The target is an isochorismatase-like domain-containing protein from the fungus Exophiala, possibly a single domain of the full protein.

Target sequence: MSAPGSITSSAGTPTALLLIDIQVGLNTSHGLFGTERSTPKFEENIKSLLSAVRKYNDTSSTSWPITIFHIFHKSLNPESPLYPDSSRHPGGVEFQPCAQPIESSQHEIVFSKSTNSAFINTPLESYIRSKGIKQLIIAGLVTDHCVSTSTRMAKDLAVVEPEKLFIVSDATGTFNRGGFDAETVHRVNLASLRGEFANVVTTEEVLSGLINLH

Starting minibinder, 66 residues: MSDDDERAEIRRQLAHYERLERAFVRQLAEARKEGRPLRRERQLEALREALAYARAKIAELRALLR

Co-folded model of the target and the binder:
């Protein structure tokens, strides 16, 4: 059994935070997967991650700023709550308030995708490699779809060393699926990812390992 | 690994980056339509950088097949 990976301070390891599909259309009363979500503190934890990373990026003088990738799903189906400019689901494609990009920041990069993986037909892989990013921390929606596929592809593409690929358990969430409640779907999918594909960490572990908490 | 296996792997990697190159060219055209100027600037910068990386990989992999 190999030793589990641990988060390294961004001062010594170029790091990216990958936020997947944190969009209004997944979390409204008419959301794509319903309203019964795992991870009750999801929005609070996303806010904590972003606040801490942004503070670090603003006050850092010498280390690698942390890149934030804001990935959003842009559905090709006009009936989807994630279809751009939808009259039926106005604003569904937009980021949730907890995960709004700072447009003026050179450290906050926005990509769209139309498939489950954040890597398929996006600049994500090429950007990670060309910028020398060595540590990747994944959060967002949903645990069993876009987050799972993206995590598995990050591992198979070897975008970072296995010890430096992380999924944030309490900043990732999903919904009821196939007769199973959201929390069960979430836990089973995290268990299937742990070790083989990614290291599973909490928001607190990210903040204390990556950035000194105050 | 045989020479044939090594070349097959190089061809698979080449196809991967060629597919990405075509996707990035299309996405550059789409990104120019983004109405938010700062988001557009960041998206174009990221796509240009990713495209340059993919093109460099394509050239490298084609040289290995010659």
């Amino acid at each position: 059994m190999s030793a589990p990976g641990s988060i390294t301070s961004s001062a010594g390891t170029p790091t990216a935070l990958l936020l997947i599909d944190i969009q209004v259309g997944l979390n409204t009363s008419h959301g794509l997967f319903g309203t019964e979500r795992s991870t009750p503190k999801f929005e609070e934890n996303i806010k904590s991650l972003l606040s801490a990373v942004r503070k670090y990026n603003d006050t850092s003088s010498t280390s690698w700023p942390i890149t934030i990738f804001h990935i959003f799903h842009k559905s090709l189906n006009p009936e989807s709550p994630l279809y751009p400019d939808s009259s039926r689901h106005p604003g569904g494609v937009e980021f949730q308030p907890c995960a709004q990009p700072i447009e003026s920041s050179q450290h906050e990069i926005v990509f769209s995708k139309s498939t489950n993986s954040a890597f398929i037909n996006t600049p994500l892989e090429s950007y990670i490699r060309s910028k020398g990013i060595k540590q990747l921390i994944i959060a967002g929606l949903v645990t069993d779809h876009c987050v799972s596929t993206s995590t598995r592809m990050a591992k198979d593409l070897a975008v970072v060393e296995p010890e430096k690929l992380f999924i944030v358990s309490d900043a990732t969430g999903t919904f009821n699926r196939g007769g199973f409640d959201a929390e069960t779907v979430h836990r089973v999918n995290l268990a299937s990812l742990r070790g083989e594909f990614a290291n599973v960490v909490t928001t607190e572990e990210v903040l204390s390992g990556l950035i000194n908490l105050h | 690994m045989s020479d044939d296996d090594e070349r097959a792997e190089i061809r698979r990697q080449l196809a991967h980056y060629e597919r990405l190159e075509r996707a990035f060219v299309r996405q550059l055209a789409e990104a120019r339509k983004e109405g938010r100027p700062l988001r557009r600037e960041r998206q174009l910068e990221a796509l240009r950088e990713a495209l340059a990386y993919a093109r460099a990989k394509i050239a490298e992999l084609r040289a290995l097949l010659r």

The site spans a strand bearing the target's I109, V110 and F111, loops around E103–Q106 and N121–P123, and a helix from E125 to K131. The binder faces it with two helices. All structures and binding effects here come from modeling and have not been tested experimentally.

Each mutant carries swaps in the binder and is compared with the current lead, initially the starting design.

Q: With R36M and L47A, is the predicted binding stronger or weaker?

A: Weaker. In the starting design, loop residue R36 forms a salt bridge with the target's E94, and L47 in helix 2 rests against its P123. Methionine removes the charge and alanine most of the hydrophobic bulk. The mutant cannot be placed reliably on the target, and either swap could be responsible.

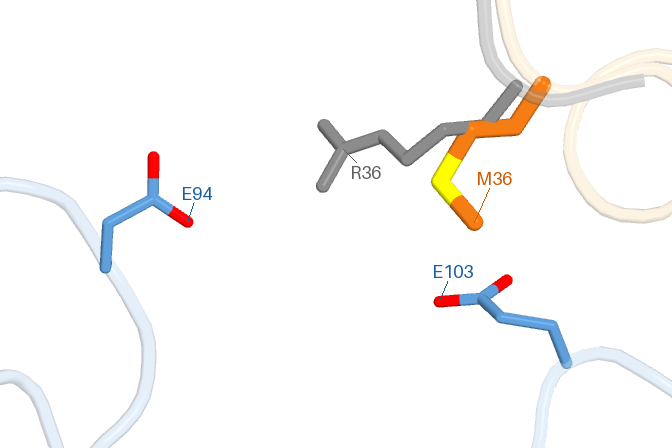
R36M near the target's E94 and E103, with the old side chain gray, the new one orange and target residues blue. Throughout, dashed lines are the polar contacts of just the one model drawn; the discussion ignores those that don't recur across predictions.

Q: What is the predicted binding outcome of Q43N?

A: No meaningful shift. Glutamine and the shorter asparagine both only graze the target's V110 from helix 2, so there seems little to lose in this design. The starting design stays.

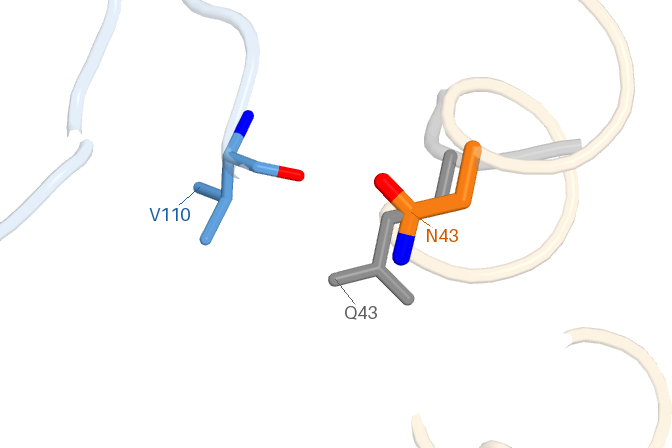
Q43N beside the target's V110.

Q: With E30L, is the binder expected to hold on more firmly?

A: No, about as firmly as before. E30 in helix 1 only brushes the target's K74, and leucine finds no lasting partner. The swap is not kept.

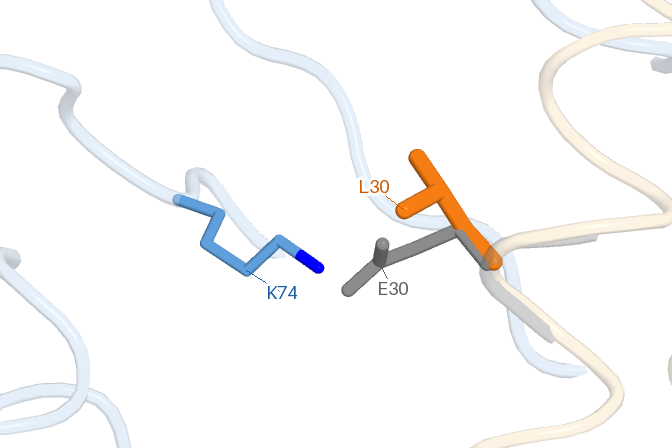
E30L near the target's K74.

Q: Does R39K make a stronger or weaker binder in the model?

A: Much weaker. R39 in helix 2 lies against the target's E103 and V110 and forms a salt bridge with E103. Lysine keeps the charge, yet no dependable binding arrangement emerges. Arginine's longer reach and broad, flat guanidinium group may be what this spot needs.

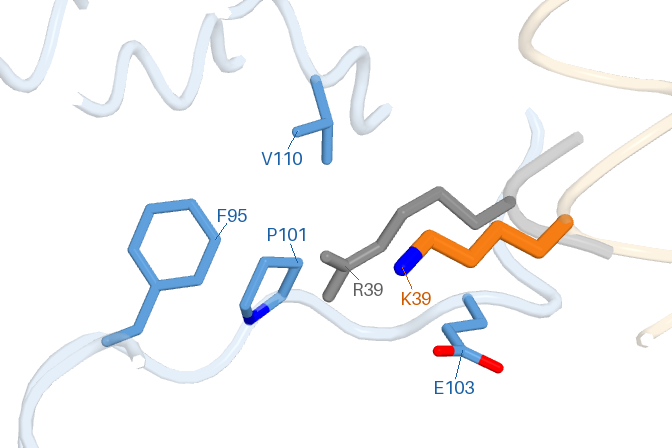
R39K with the target's F95, P101, E103 and V110.

Q: What does A46V do to predicted binding?

A: It brings a large improvement. A46 in helix 2 touches the target's F111 and Y127, while valine also reaches I109 and P123. Its extra methyl groups probably fill a hydrophobic hollow that alanine leaves partly empty. The binder's R42 also gains hydrogen bonds to Y127 and the Q106 backbone. This mutant becomes the current lead.

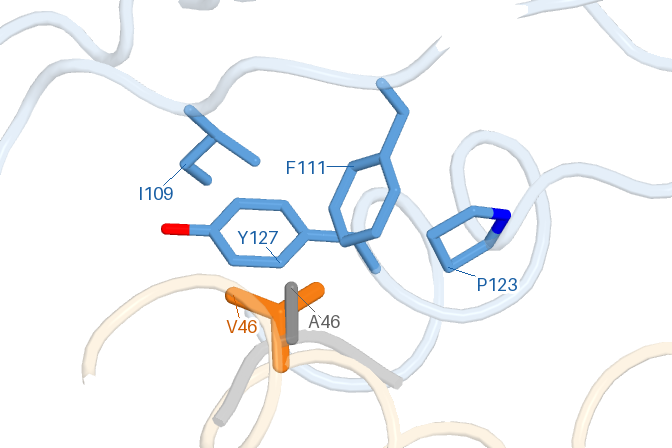
A46V among the target's I109, F111, P123 and Y127.

Q: Does E30R give a firmer predicted hold?

A: No, a less firm one. In the current lead, unlike the starting design, E30 forms a salt bridge with the target's K74. Arginine makes no lasting contact, and the binder's R42 loses its recent gains. Putting a positive charge near a lysine plausibly costs more than the earlier neutral leucine did. E30 stays.

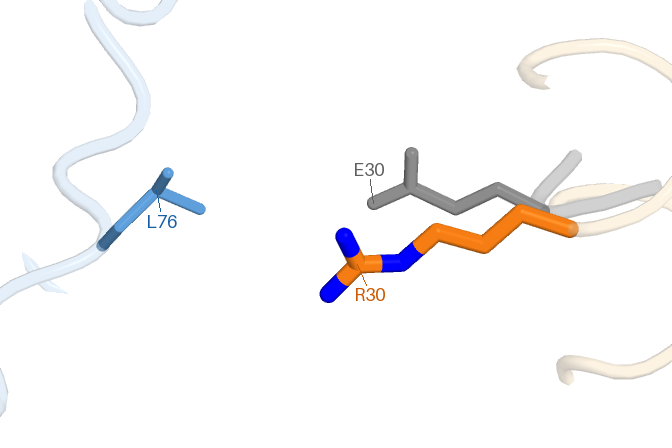
E30R near the target's L76, with the old binder laid onto the new pose.

Q: Are F24H and Y53A together predicted to strengthen or weaken binding?

A: To strengthen it. F24 in helix 1 lies against the target's T122 and P123. Histidine keeps a ring against P123 and adds a hydrogen bond to S126, which phenylalanine's side chain cannot make. In helix 2, alanine gives up tyrosine's contacts with the target's S126 and R129 and only skims S130.

The new hydrogen bond is a plausible source of the gain, though the swaps are not tested apart. Both enter the current lead.

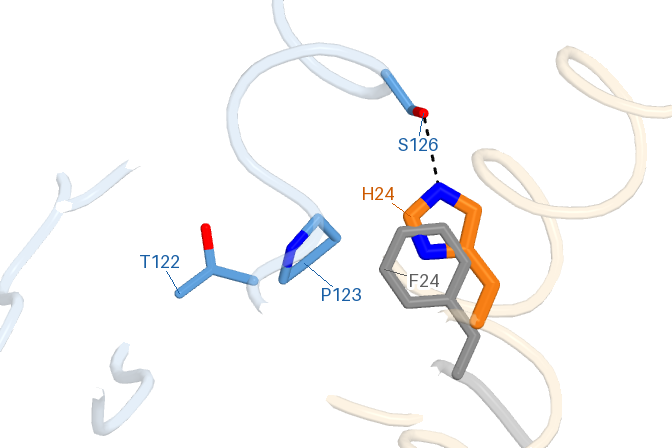
F24H with the target's T122, P123 and S126.

Q: What is the computed effect of Y17N with Q43W?

A: A large reduction in binding. Y17 in helix 1 has only glancing contact with the target's E125 and R129, and asparagine has none that lasts. Q43 now hydrogen-bonds to the target's V110 backbone and leans on F111. Tryptophan keeps neither interaction properly, and the binder's L47 also loses F111. The large ring may fit poorly along the strand, though Y17N could contribute. Neither is kept.

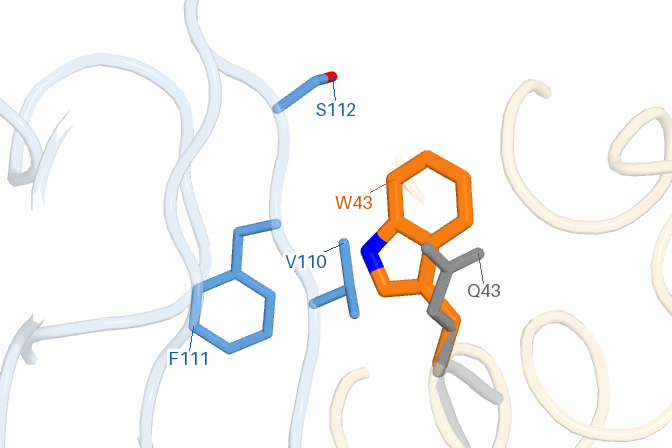
Q43W beside the target's V110, F111 and S112.

Q: With V46I and L47A, does the modeled binder grip more firmly?

A: No, less firmly. Isoleucine meets the same target residues as valine, whereas alanine at 47 abandons leucine's contacts with F111 and P123. That lost hydrophobic cover is the likelier cause, although crowding by isoleucine cannot be excluded. The current lead stands.

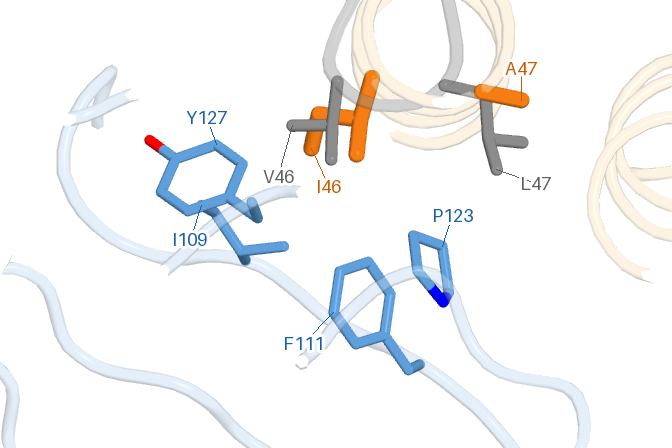
V46I and L47A with the target's I109, F111, P123 and Y127.

Q: Is a binder with R42F and E45Y expected to be stronger or weaker?

A: Far weaker. In helix 2, phenylalanine keeps R42's contact with the target's Q106 and I109 but loses the hydrogen bonds to the S105 and Q106 backbone. Tyrosine at the previously unengaged position 45 gains a hydrogen bond to the target's K131, while the binder's L38 leaves E103 and S104. The added rings may shift how the helix sits, but neither can be singled out. Both are dropped.

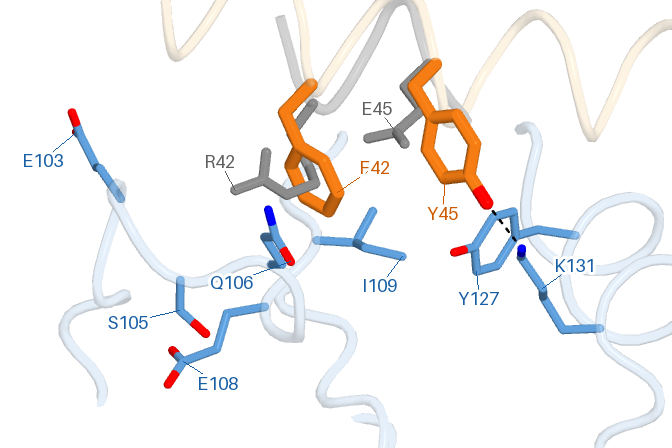
R42F and E45Y with target residues including S105, Q106, I109 and K131.

Q: How does predicted binding respond to Q27F and R42L?

A: With a large reduction, and the model settles on no trustworthy complex. In the current lead, Q27 in helix 1 hydrogen-bonds to the target's N121 backbone and touches T122, while R42 bonds to the S105 and Q106 backbone. Neither replacement side chain can make such bonds. This pair alone cannot show which swap matters more, and it is discarded.

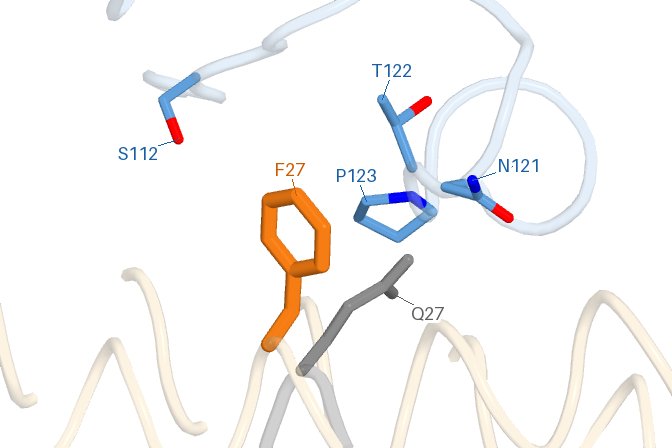
Q27F near the target's S112, N121, T122 and P123.

Q: Is I10A predicted to tighten the hold?

A: No, the hold is about as firm as before. Neither residue at this early position in helix 1 keeps contact with the target, which fits the result. I10 stays.

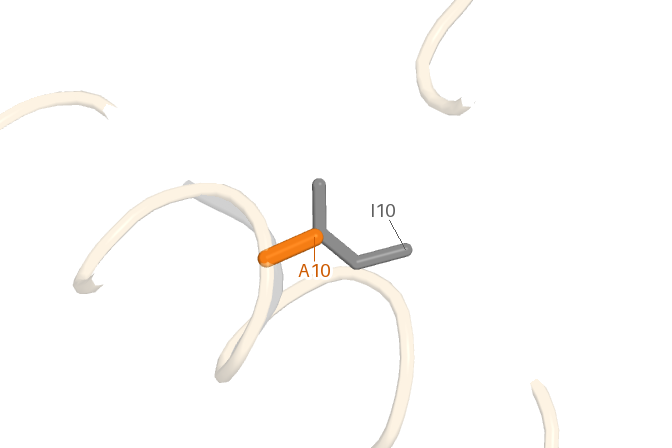
I10A, with no target residue close enough to be drawn.

Q: With A23S and A53Y, would you call the modeled binder stronger or weaker?

A: Stronger. Serine in helix 1 only brushes the target's N121, as alanine does. The restored tyrosine again spreads across the target's S126, R129 and S130, and the binder's E49 gains contact with Y127 and S130. The broad ring covering the target helix is the likelier contributor, which would mean the earlier pair gained despite Y53A, although serine's share is unknown. Both swaps join the current lead.

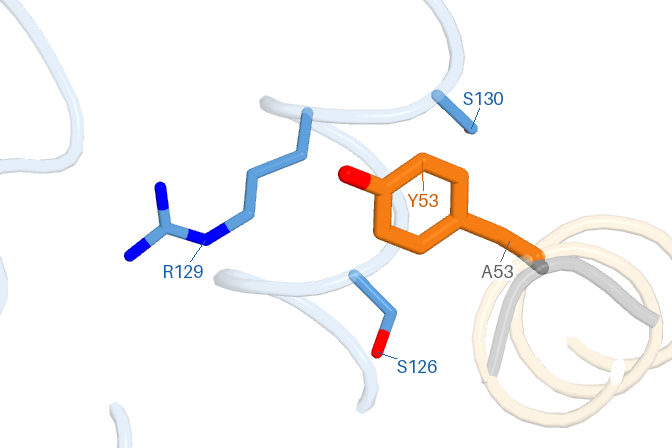
A53Y with the target's S126, R129 and S130.

Q: What is the expected binding outcome of R42L alone?

A: No meaningful shift. Leucine loses the backbone hydrogen bonds to the target's S105 and Q106 but still nestles against Q106 and I109. Those bonds therefore look dispensable here. This casts suspicion on Q27F in the earlier pair, though that mutant comes from a different lead. R42 is retained.

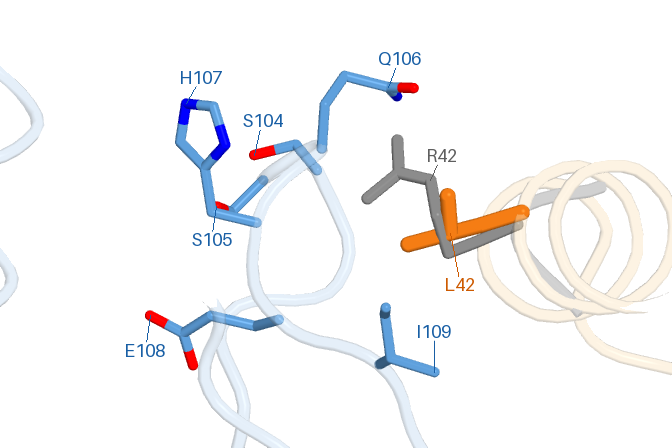
R42L alongside the target's S104 to I109.

Q: Do Q43R and Y53V make the predicted grip firmer?

A: No, far less firm. Arginine loses Q43's hydrogen bond to the target's V110 backbone and its contact with F111, and the binder's L47 slips off F111 too. Valine keeps only S130 from the patch that tyrosine covers. Since an earlier mutant improves with just alanine at 53, Q43R may carry much of the cost, but the pair cannot prove it. Neither is adopted.

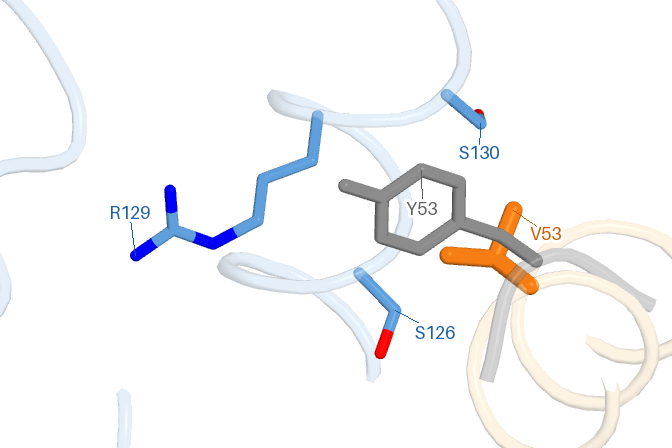
Y53V with the target's S126, R129 and S130.

Q: Do L20S and Q43I yield stronger or weaker computed binding?

A: Weaker. L20 in helix 1 only skims the target's E125 and S126, and serine skims just S126. Isoleucine at 43 still meets the target's F111 but cannot hydrogen-bond to V110, and the binder's V46 and L47 both lose F111. Glutamine may help seat this stretch of helix, though L20S could also matter. The current lead is unchanged.

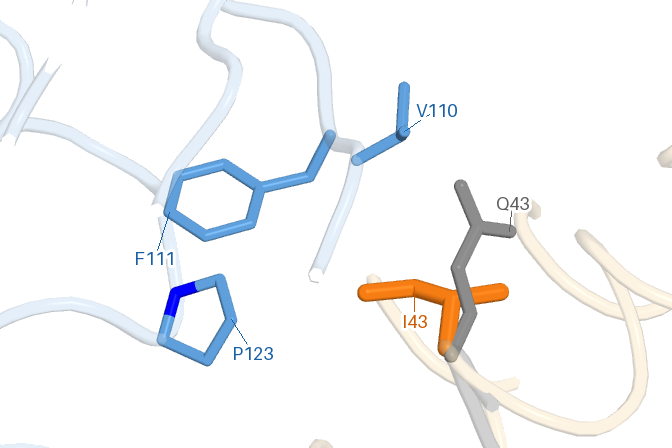
Q43I with the target's V110, F111 and P123.

Q: What is the predicted outcome of H24F with V46A?

A: A large reduction in binding. Both swaps restore starting residues. Phenylalanine returns to the target's T122 and P123 and gives up the hydrogen bond to S126, while alanine only grazes the hollow that valine fills. This agrees with the earlier gain from A46V alone, but leaves histidine's own share unresolved. Neither reversal is kept.

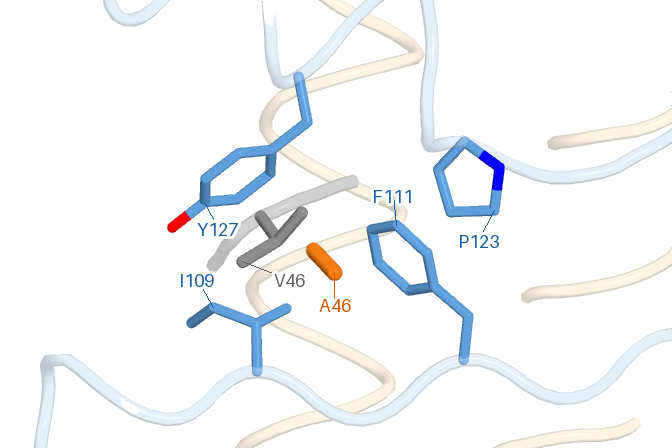
V46A among the target's I109, F111, P123 and Y127.

The best design overall carries A23S, F24H and A46V, with Y53 back as it began. It is predicted to bind far better than the start, and its interface is modeled with confidence.

Final sequence: MSDDDERAEIRRQLAHYERLERSHVRQLAEARKEGRPLRRERQLEVLREALAYARAKIAELRALLR

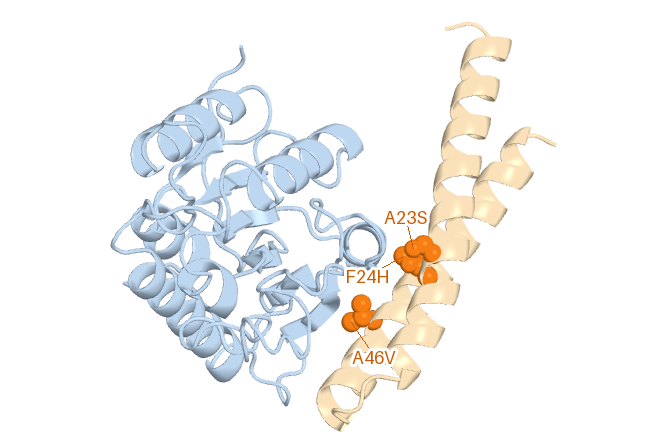
The final complex, with the target pale blue, the binder pale orange and side chains that differ from the start as orange spheres.

Q: What does this target want from a binder?

A: The predictions favor a well-filled hydrophobic center with polar contacts around it. The clearest evidence supports valine at binder position 46, among the target's I109, F111, P123 and Y127, and arginine at 39, against its E103 and V110.

Paired swaps give less certain support to leucine at 47 over F111 and P123, and to tyrosine at 53 along the target helix. They also favor side chains that hydrogen-bond to the target: histidine at 24 to S126, glutamine at 27 to the N121 backbone, and glutamine at 43 to the V110 backbone. Position 42 accepts arginine or leucine against Q106 and I109.

The models argue against lysine at 39, arginine at 30 and alanine at 46. More tentatively, they disfavor alanine at 47, aromatic rings at 27 or at 42 and 45 together, and tryptophan, arginine or isoleucine at 43.